Antibody Fv variants against a Comamonadaceae DUF3253 protein

The target was a DUF3253 domain-containing protein from Comamonadaceae.

Target sequence: MKRKATRTARQLQQILVERIEAQPDWNGEPTDVHLGGVRWLDGGPSGPTWTVPIMRSRDQHSSSVARVIRQAQGEFDLEED

Starting Fv, with heavy chain (HC) and light chain (LC) each numbered sequentially: VH: QVQLQESGPGLVKPSETLSLTCTVSGFSISTNNLHWVRQAPGKGLEWLGVIYSTGNIYYNTPFTSRLTISVDTSKNQFSLKLSSVTAADTAVYYCARGYRDYLLHWGQGTLVTVSS VL: EIVLTQSPDFQSVTPKEKVTITCRASQSVLGLFHWYQQKPDQSPKLLIKHAKTLASGIPSRFSGSGSGTDFTLTINSLEAEDAATYYCQQDRDDPPTFGQGTKLEIK

Predicted starting complex, target first:
Amino acid sequence: MKRKATRTARQLQQILVERIEAQPDWNGEPTDVHLGGVRWLDGGPSGPTWTVPIMRSRDQHSSSVARVIRQAQGEFDLEED
Amino acid sequence: QVQLQESGPGLVKPSETLSLTCTVSGFSISTNNLHWVRQAPGKGLEWLGVIYSTGNIYYNTPFTSRLTISVDTSKNQFSLKLSSVTAADTAVYYCARGYRDYLLHWGQGTLVTVSS
Amino acid sequence: EIVLTQSPDFQSVTPKEKVTITCRASQSVLGLFHWYQQKPDQSPKLLIKHAKTLASGIPSRFSGSGSGTDFTLTINSLEAEDAATYYCQQDRDDPPTFGQGTKLEIK
Repeated sequence: MKRKATRTARQLQQILVERIEAQPDWNGEPTDVHLGGVRWLDGGPSGPTWTVPIMRSRDQHSSSVARVIRQAQGEFDLEED
Repeated sequence: QVQLQESGPGLVKPSETLSLTCTVSGFSISTNNLHWVRQAPGKGLEWLGVIYSTGNIYYNTPFTSRLTISVDTSKNQFSLKLSSVTAADTAVYYCARGYRDYLLHWGQGTLVTVSS
Repeated sequence: EIVLTQSPDFQSVTPKEKVTITCRASQSVLGLFHWYQQKPDQSPKLLIKHAKTLASGIPSRFSGSGSGTDFTLTINSLEAEDAATYYCQQDRDDPPTFGQGTKLEIK
């Protein structure tokens, strides 16, 4: 089924910031998942089309951050420019 | 009732270290983000740095070599030290409680003058 | 570092008029954008968070709009107590930065 919504890179960044900082276990420190850009992935027929780098200690090894990214990857495709 | 109050010397000599303490009440510094901001007389706001509830500290780039932010959780206080000051460091200094990096609650500010 | 440029720097205003202040970011700040009010001889006070959401206790005559790079603060019916300097701020990137300020005075 090919009914995933598409979003621009900037929209995906905003979505991730909002969802990560809405998690019950968020500690108040700003996420930085929006700072490394959005990268294309070839995830196969039903895999994700995009990802973001997790490069900072702010979000490194956070299961909540990883879960939010994975859920958004399943919900949205990256819009081609 | 949330309150923040800056304290420290109002006059500091050039080349010396400016040292300020922020005493807070109504919340715990160990579970909050705590910022320093300054405002030169008649000028705008300049963000200096933050300590997050995680313990991570970030300084604004021009201050990375001169600025130290530290906490004393037993006194519910956090502090600023700015070394090697000049007249350009004359300002009102504010401490503030943040959410992310926007500032919910501000102290009343304290003027520090750098002069011979 | 993201530069915020406010317009105008200064405005002399009449009570009950609608007042508009703008702030432009040098690059997109998404919706991670805030406004502060600083009355004479006082510390700044958070006025609007996330571009549009009034902070607690702020009168409804204040509103914010915009996203990305262009943001607007509106005071729909100016009151004398609104004479102050207004600052925009972004917290998308480190360091968070402020605009240069807009001073409103009452005629």

All structures and binding effects described here were predicted by computer, and none was measured at the bench.

1. HC I29→L in CDR-H1 and HC Y99→R in CDR-H3 together gave a far poorer predicted binder than the starting design, which remained the parent. HC I29 had made no consistent contact with the target, whereas HC Y99 had rested against target W26. The mutant could not be placed reliably on the target. Replacing an aromatic partner of tryptophan with a flexible, charged side chain may have been costly, but the CDR-H1 change could also have disturbed its own loop.

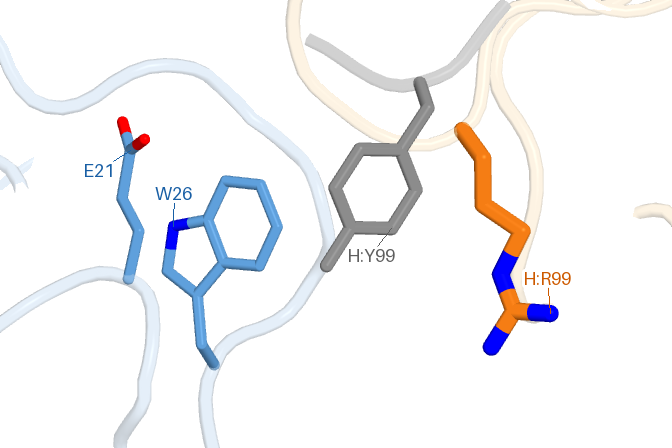
HC Y99→R overlaid on the parent's pose, with the old side chain in gray, the new one in orange, and target E21 and W26 in blue. The close-ups each come from a single predicted structure, whose polar contacts are dashed; a bond that most other predictions lack is treated as absent in the text.

2. HC D101→N, in CDR-H3, made a better predicted binder and became the new parent. Aspartate and asparagine both only grazed target P30, and the neighboring HC R100 lost its main-chain hydrogen bond to target G28, so the contacts did not explain the gain. One possibility is that removing a negative charge helped near a surface carrying target E21 and E29.

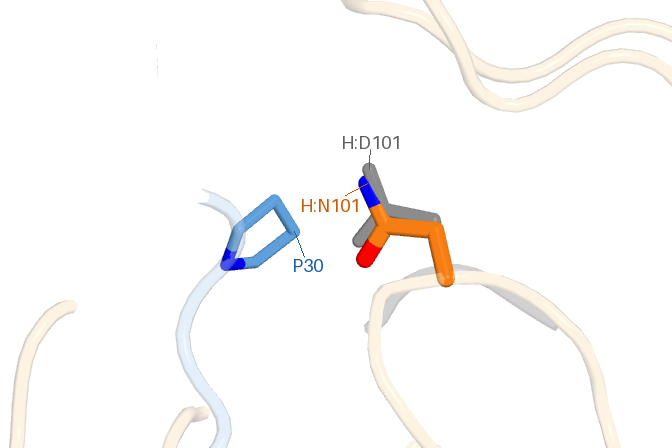
HC D101→N beside target P30.

3. With HC Y52→R in CDR-H2, the Fv was a much poorer predicted binder than the parent. The tyrosine had lain against target E29 and P30, and no dependable binding mode emerged with arginine. A positive charge might seem a natural partner for that glutamate, but the site probably relied on the broad aromatic face, which suits a proline ring and the aliphatic part of a glutamate.

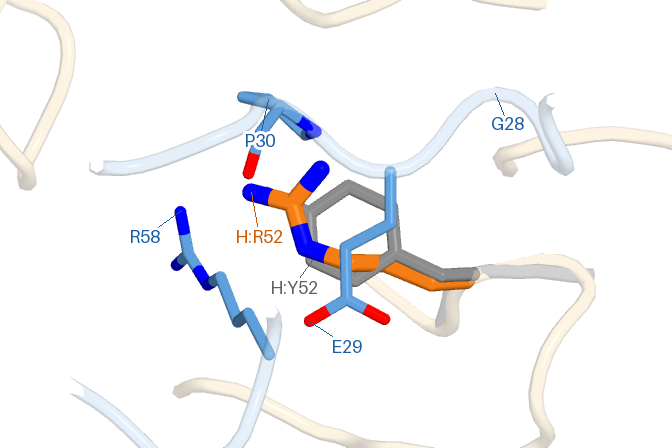
HC Y52→R overlaid on the parent's pose, with target G28, E29, P30 and R58.

4. The mutant combining HC Y58→N in CDR-H2 with LC R92→F in CDR-L3 was a better predicted binder, and both changes joined HC N101 in the parent. HC Y58 had hydrogen-bonded to target E29, while the asparagine made no lasting contact. LC F92 kept the arginine's backbone hydrogen bond and packing with target H34, and also reached target L35. Elsewhere, LC L32 gained contact with target H34, HC R100 recovered its main-chain bond to target G28, and HC Y99 shifted its packing from target W26 to G28. A phenyl ring plausibly suited the histidine and leucine patch better than a charged group did, although neither change was tested alone.

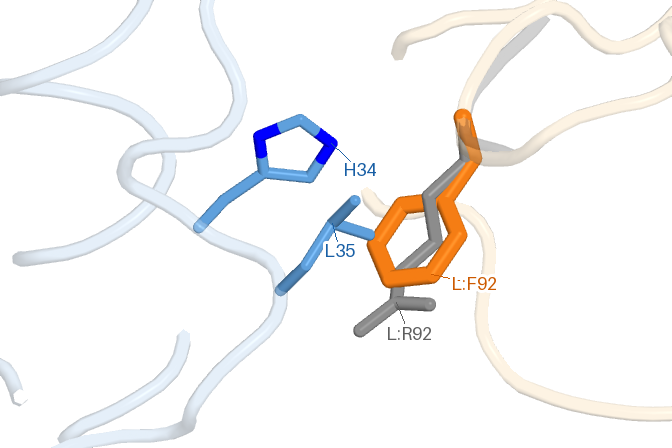
LC R92→F with target H34 and L35.

5. Pairing HC Y52→R with LC D93→F in CDR-L3 produced a far poorer predicted binder, and the parent was kept. In the parent, HC Y52 sat against target E29 and P30, and LC D93 against target L35. The mutant's placement was too uncertain to show whether phenylalanine could exploit that leucine. Since HC Y52→R had already been very damaging alone, the result said little about LC position 93.

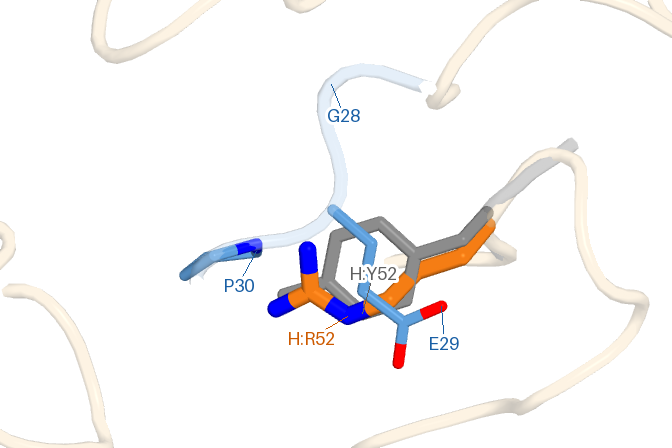
HC Y52→R superimposed on the parent's pose, near target G28, E29 and P30.

6. HC N56→D in CDR-H2 and HC R100→N in CDR-H3 left the Fv a much poorer predicted binder. HC N56 had touched and hydrogen-bonded to target E29. HC R100 had formed a salt bridge with target E21, lain against E21 and P30, and bonded backbone to backbone with G28. No convincing complex was modelled for the mutant. Both changes made the Fv more negative opposite a glutamate, so either could have been responsible.

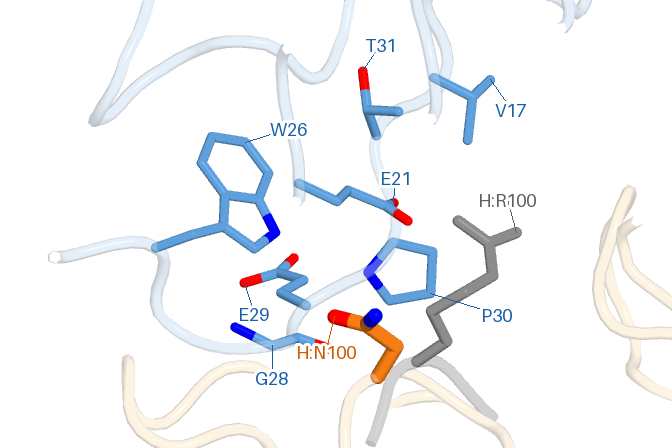
HC R100→N overlaid on the parent's pose, among target residues including E21, W26, G28 and P30.

7. HC T54→N, in CDR-H2, was neither a better nor a poorer predicted binder to any clear degree, and was not carried forward. Like threonine, asparagine contacted target N27 and hydrogen-bonded to target E29, and it added a main-chain bond to N27. HC N33 gained packing with target G28, and HC Y99 and R100 with target W26, but HC Y99 lost its contact with G28 and HC R100 its backbone bond there. These exchanges apparently balanced, suggesting that either small polar side chain could serve.

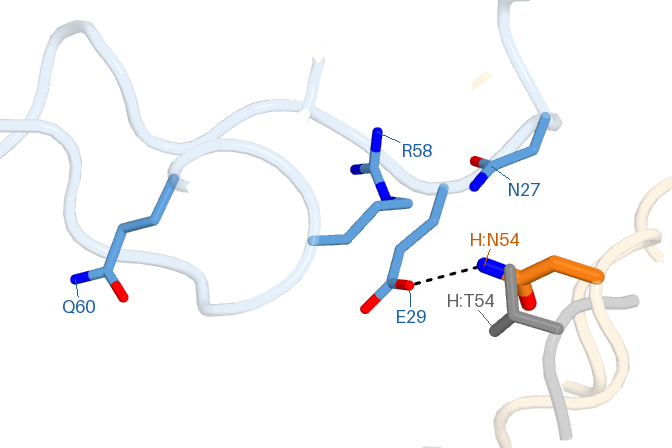
HC T54→N with target N27, E29, R58 and Q60.

8. On its own, HC R100→L yielded a far poorer predicted binder. The arginine had engaged target E21, G28 and P30, and the leucine mutant found no well-defined position on the target. Leucine offers hydrocarbon for packing, but it is shorter, branched and unable to form the salt bridge to E21. Hydrophobic bulk therefore seemed no substitute for arginine's reach and charge.

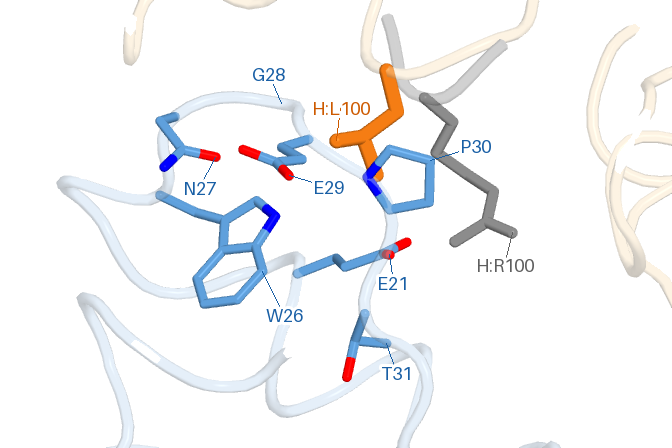
HC R100→L placed on the parent's pose, with target E21 and the stretch from W26 to T31.

9. A much poorer predicted binder resulted from HC N33→R in CDR-H1. The asparagine had hydrogen-bonded to the backbone of target G28, while the mutant's contacts could not be assigned with confidence. A short side chain bonding to a main chain implies a close approach, and there was probably too little room for arginine.

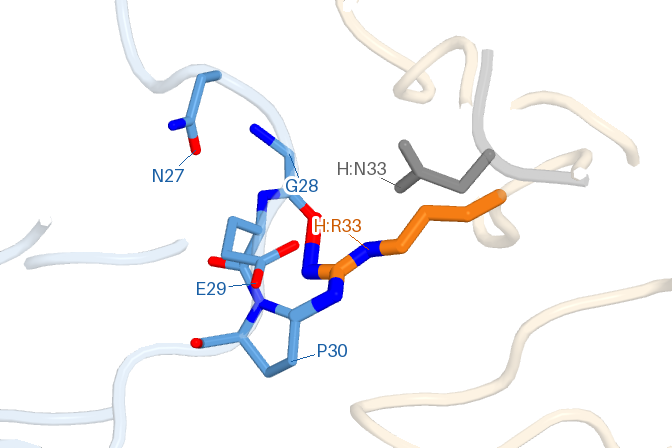
HC N33→R beside target N27, G28, E29 and P30.

10. HC R100→K, together with LC L30→F in CDR-L1, made a far poorer predicted binder. In the parent, LC L30 nestled among target R10, Q13, Q14 and H34, and HC R100 paired with target E21. The mutant had no trustworthy docked structure. Lysine kept the charge but lacked arginine's flat guanidinium group with its spread of hydrogen-bond donors, and phenylalanine may have been too large for the leucine's site. The two effects could not be separated.

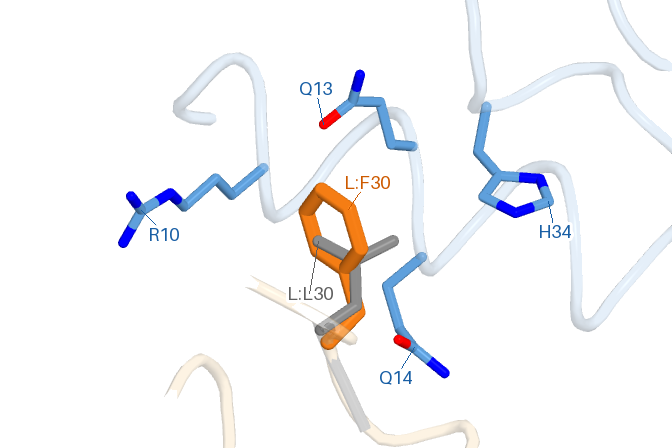
LC L30→F overlaid on the parent's pose, with target R10, Q13, Q14 and H34.

11. The LC L32→S mutant, changed in CDR-L1, was a poorer predicted binder than the parent. Leucine had touched target V17 and H34, whereas serine made no persistent contact and the Fv shifted on the target. LC L30 lost target R10, Q13 and H34. New contacts from HC N56 to target R58, and from HC Y99 and R100 to target W26, did not make up the difference. The leucine's nonpolar bulk probably helped seat CDR-L1 against the target helix.

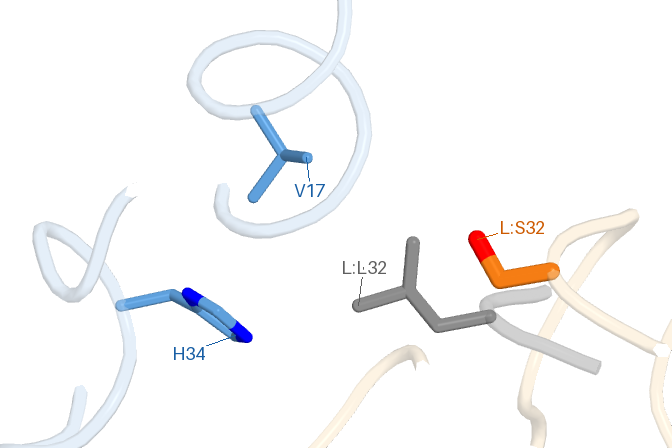
LC L32→S with target V17 and H34.

12. When HC Y52→R was combined with LC S28→N in CDR-L1, the result was a much poorer predicted binder. LC S28 had only brushed target R10, while HC Y52 had covered target E29 and P30. The mutant's binding mode was unresolved. The HC change was likely enough to account for the loss, leaving the effect of LC S28→N unknown.

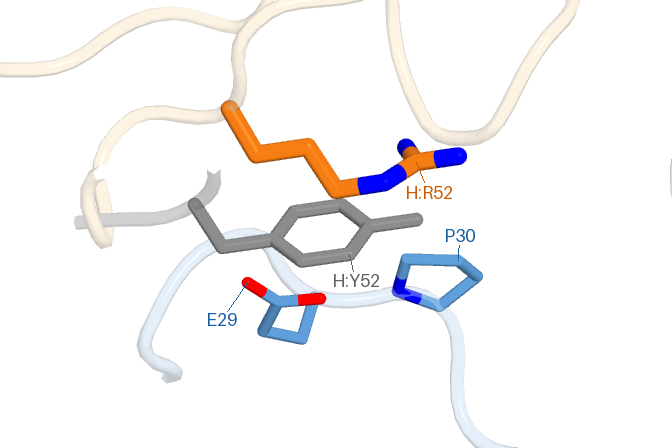
HC Y52→R with target E29 and P30.

13. HC N56→D alone gave a far poorer predicted binder. The parent's asparagine had hydrogen-bonded to target E29, and no reliable complex was obtained with aspartate. The two side chains are nearly the same shape, but aspartate replaces a hydrogen-bond donor with a negative charge, here facing another carboxylate. The lost bond and added repulsion were the likely causes, and this change could by itself have accounted for mutant 6.

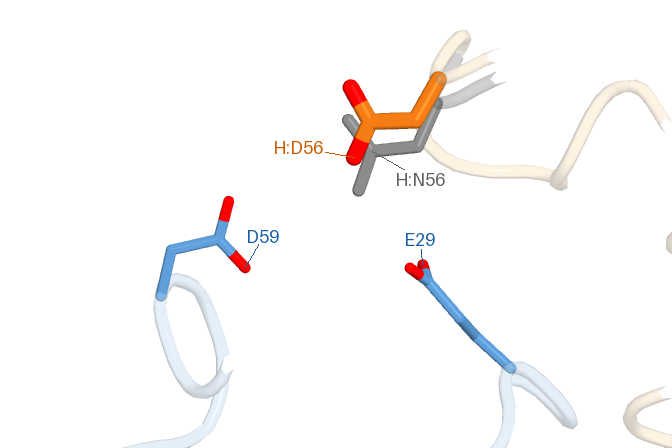
HC N56→D superimposed on the parent's pose, with target E29 and D59.

14. With LC L32→T, the Fv was a poorer predicted binder. Threonine did not hold the leucine's contacts with target V17 and H34, and the Fv moved. Packing was lost between LC L30 and target R10, HC T54 and target N27, and HC R100 and target E21. In exchange, HC Y99 and R100 met target W26, and LC S28 made a backbone hydrogen bond with target R10. Like serine, threonine seemed too short and polar to replace leucine.

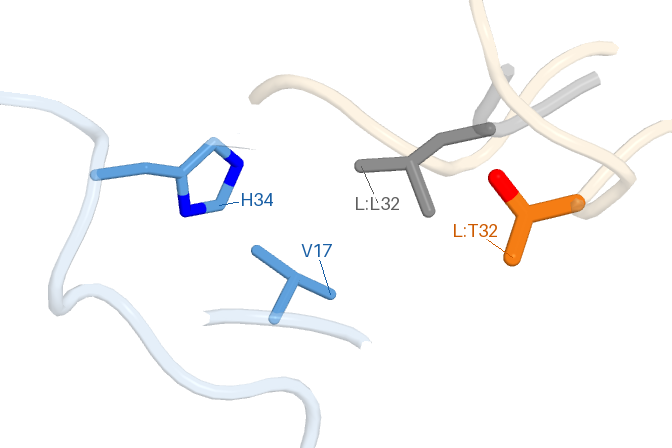
LC L32→T beside target V17 and H34.

15. LC G31→L, in CDR-L1, gave about as good a predicted binder as the parent, which was retained. The backbone hydrogen bond with target Q14 survived, and the new side chain also leaned on that glutamine. HC Y99 moved its packing from target G28 to W26. There was evidently room for leucine, but extra nonpolar contact with a polar residue appeared to add little.

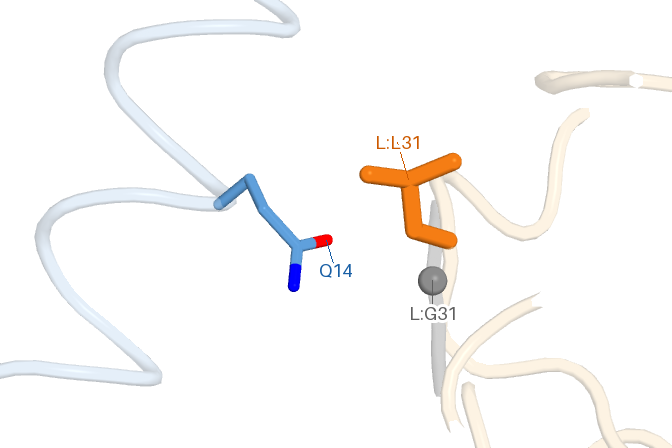
LC G31→L next to target Q14.

16. HC Y52→S turned the parent into a much poorer predicted binder. It removed the ring that had lain over target E29 and P30, and the mutant could not be positioned with any certainty. A small polar residue had now fared as badly as a long charged one, which pointed to loss of the tyrosine's packing as the common cause.

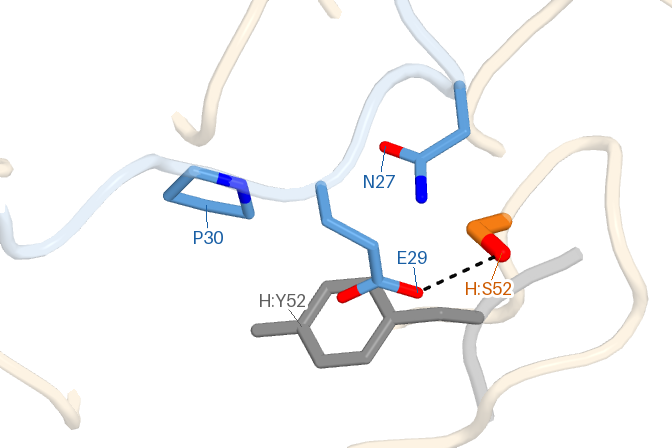
HC Y52→S overlaid on the parent's pose, with target N27, E29 and P30.

17. The adjacent CDR-H3 changes HC Y99→L and HC R100→K produced a far poorer predicted binder. HC Y99 had hydrogen-bonded to the backbone of target E21 and rested on target G28, while HC R100 supplied the salt bridge to E21. No credible arrangement was found for the mutant. Leucine lacks the tyrosine's hydroxyl and ring, and lysine may not have reproduced arginine's geometry. Both mutants carrying HC K100 fared badly, but each had a second change, so the case against lysine remained indirect.

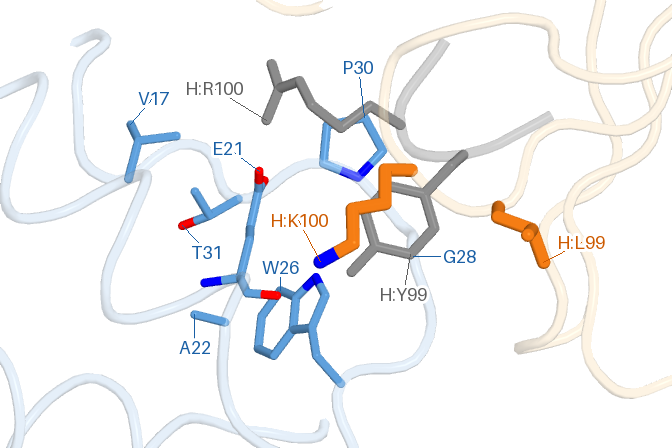
HC R100→K and HC Y99→L overlaid on the parent's pose, among target residues including E21, W26, G28 and P30.

The best design overall was mutant 4, carrying HC Y58→N, HC D101→N and LC R92→F. It was a far better predicted binder than the starting Fv, and its interface was modelled with moderate confidence.

Final sequence: VH: QVQLQESGPGLVKPSETLSLTCTVSGFSISTNNLHWVRQAPGKGLEWLGVIYSTGNINYNTPFTSRLTISVDTSKNQFSLKLSSVTAADTAVYYCARGYRNYLLHWGQGTLVTVSS VL: EIVLTQSPDFQSVTPKEKVTITCRASQSVLGLFHWYQQKPDQSPKLLIKHAKTLASGIPSRFSGSGSGTDFTLTINSLEAEDAATYYCQQDFDDPPTFGQGTKLEIK

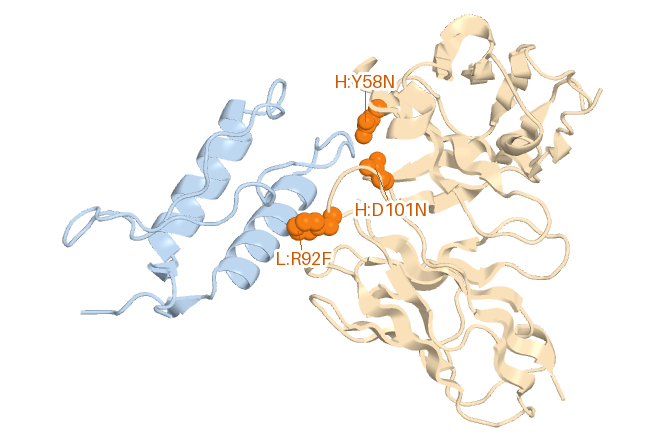
The whole final complex, with the target in pale blue, the Fv in pale orange and the side chains that differ from the start as orange spheres.

The predictions favored an HC that gripped the target's N27 to P30 loop and complemented its two glutamates, E21 and E29. That meant tyrosine at HC 52 against target E29 and P30, arginine at HC 100 for target E21, and a compact asparagine at HC 33 for the G28 backbone. Target E29 was best served by neutral hydrogen-bond donors, with asparagine at HC 56 and either threonine or asparagine at HC 54. Asparagine was preferred to aspartate at HC 101, and HC Y99 looked worth keeping, although it was never changed alone.

On the LC, the predictions favored nonpolar side chains against the target helix and the H34 and L35 patch. The evidence was clearest for leucine at LC 32, with LC L30 and F92 supported only by paired changes, while LC 31 accepted glycine or leucine. The changes to avoid were an acid at HC 56, arginine at HC 33, loss of the ring at HC 52 or the arginine at HC 100, and a small polar residue at LC 32.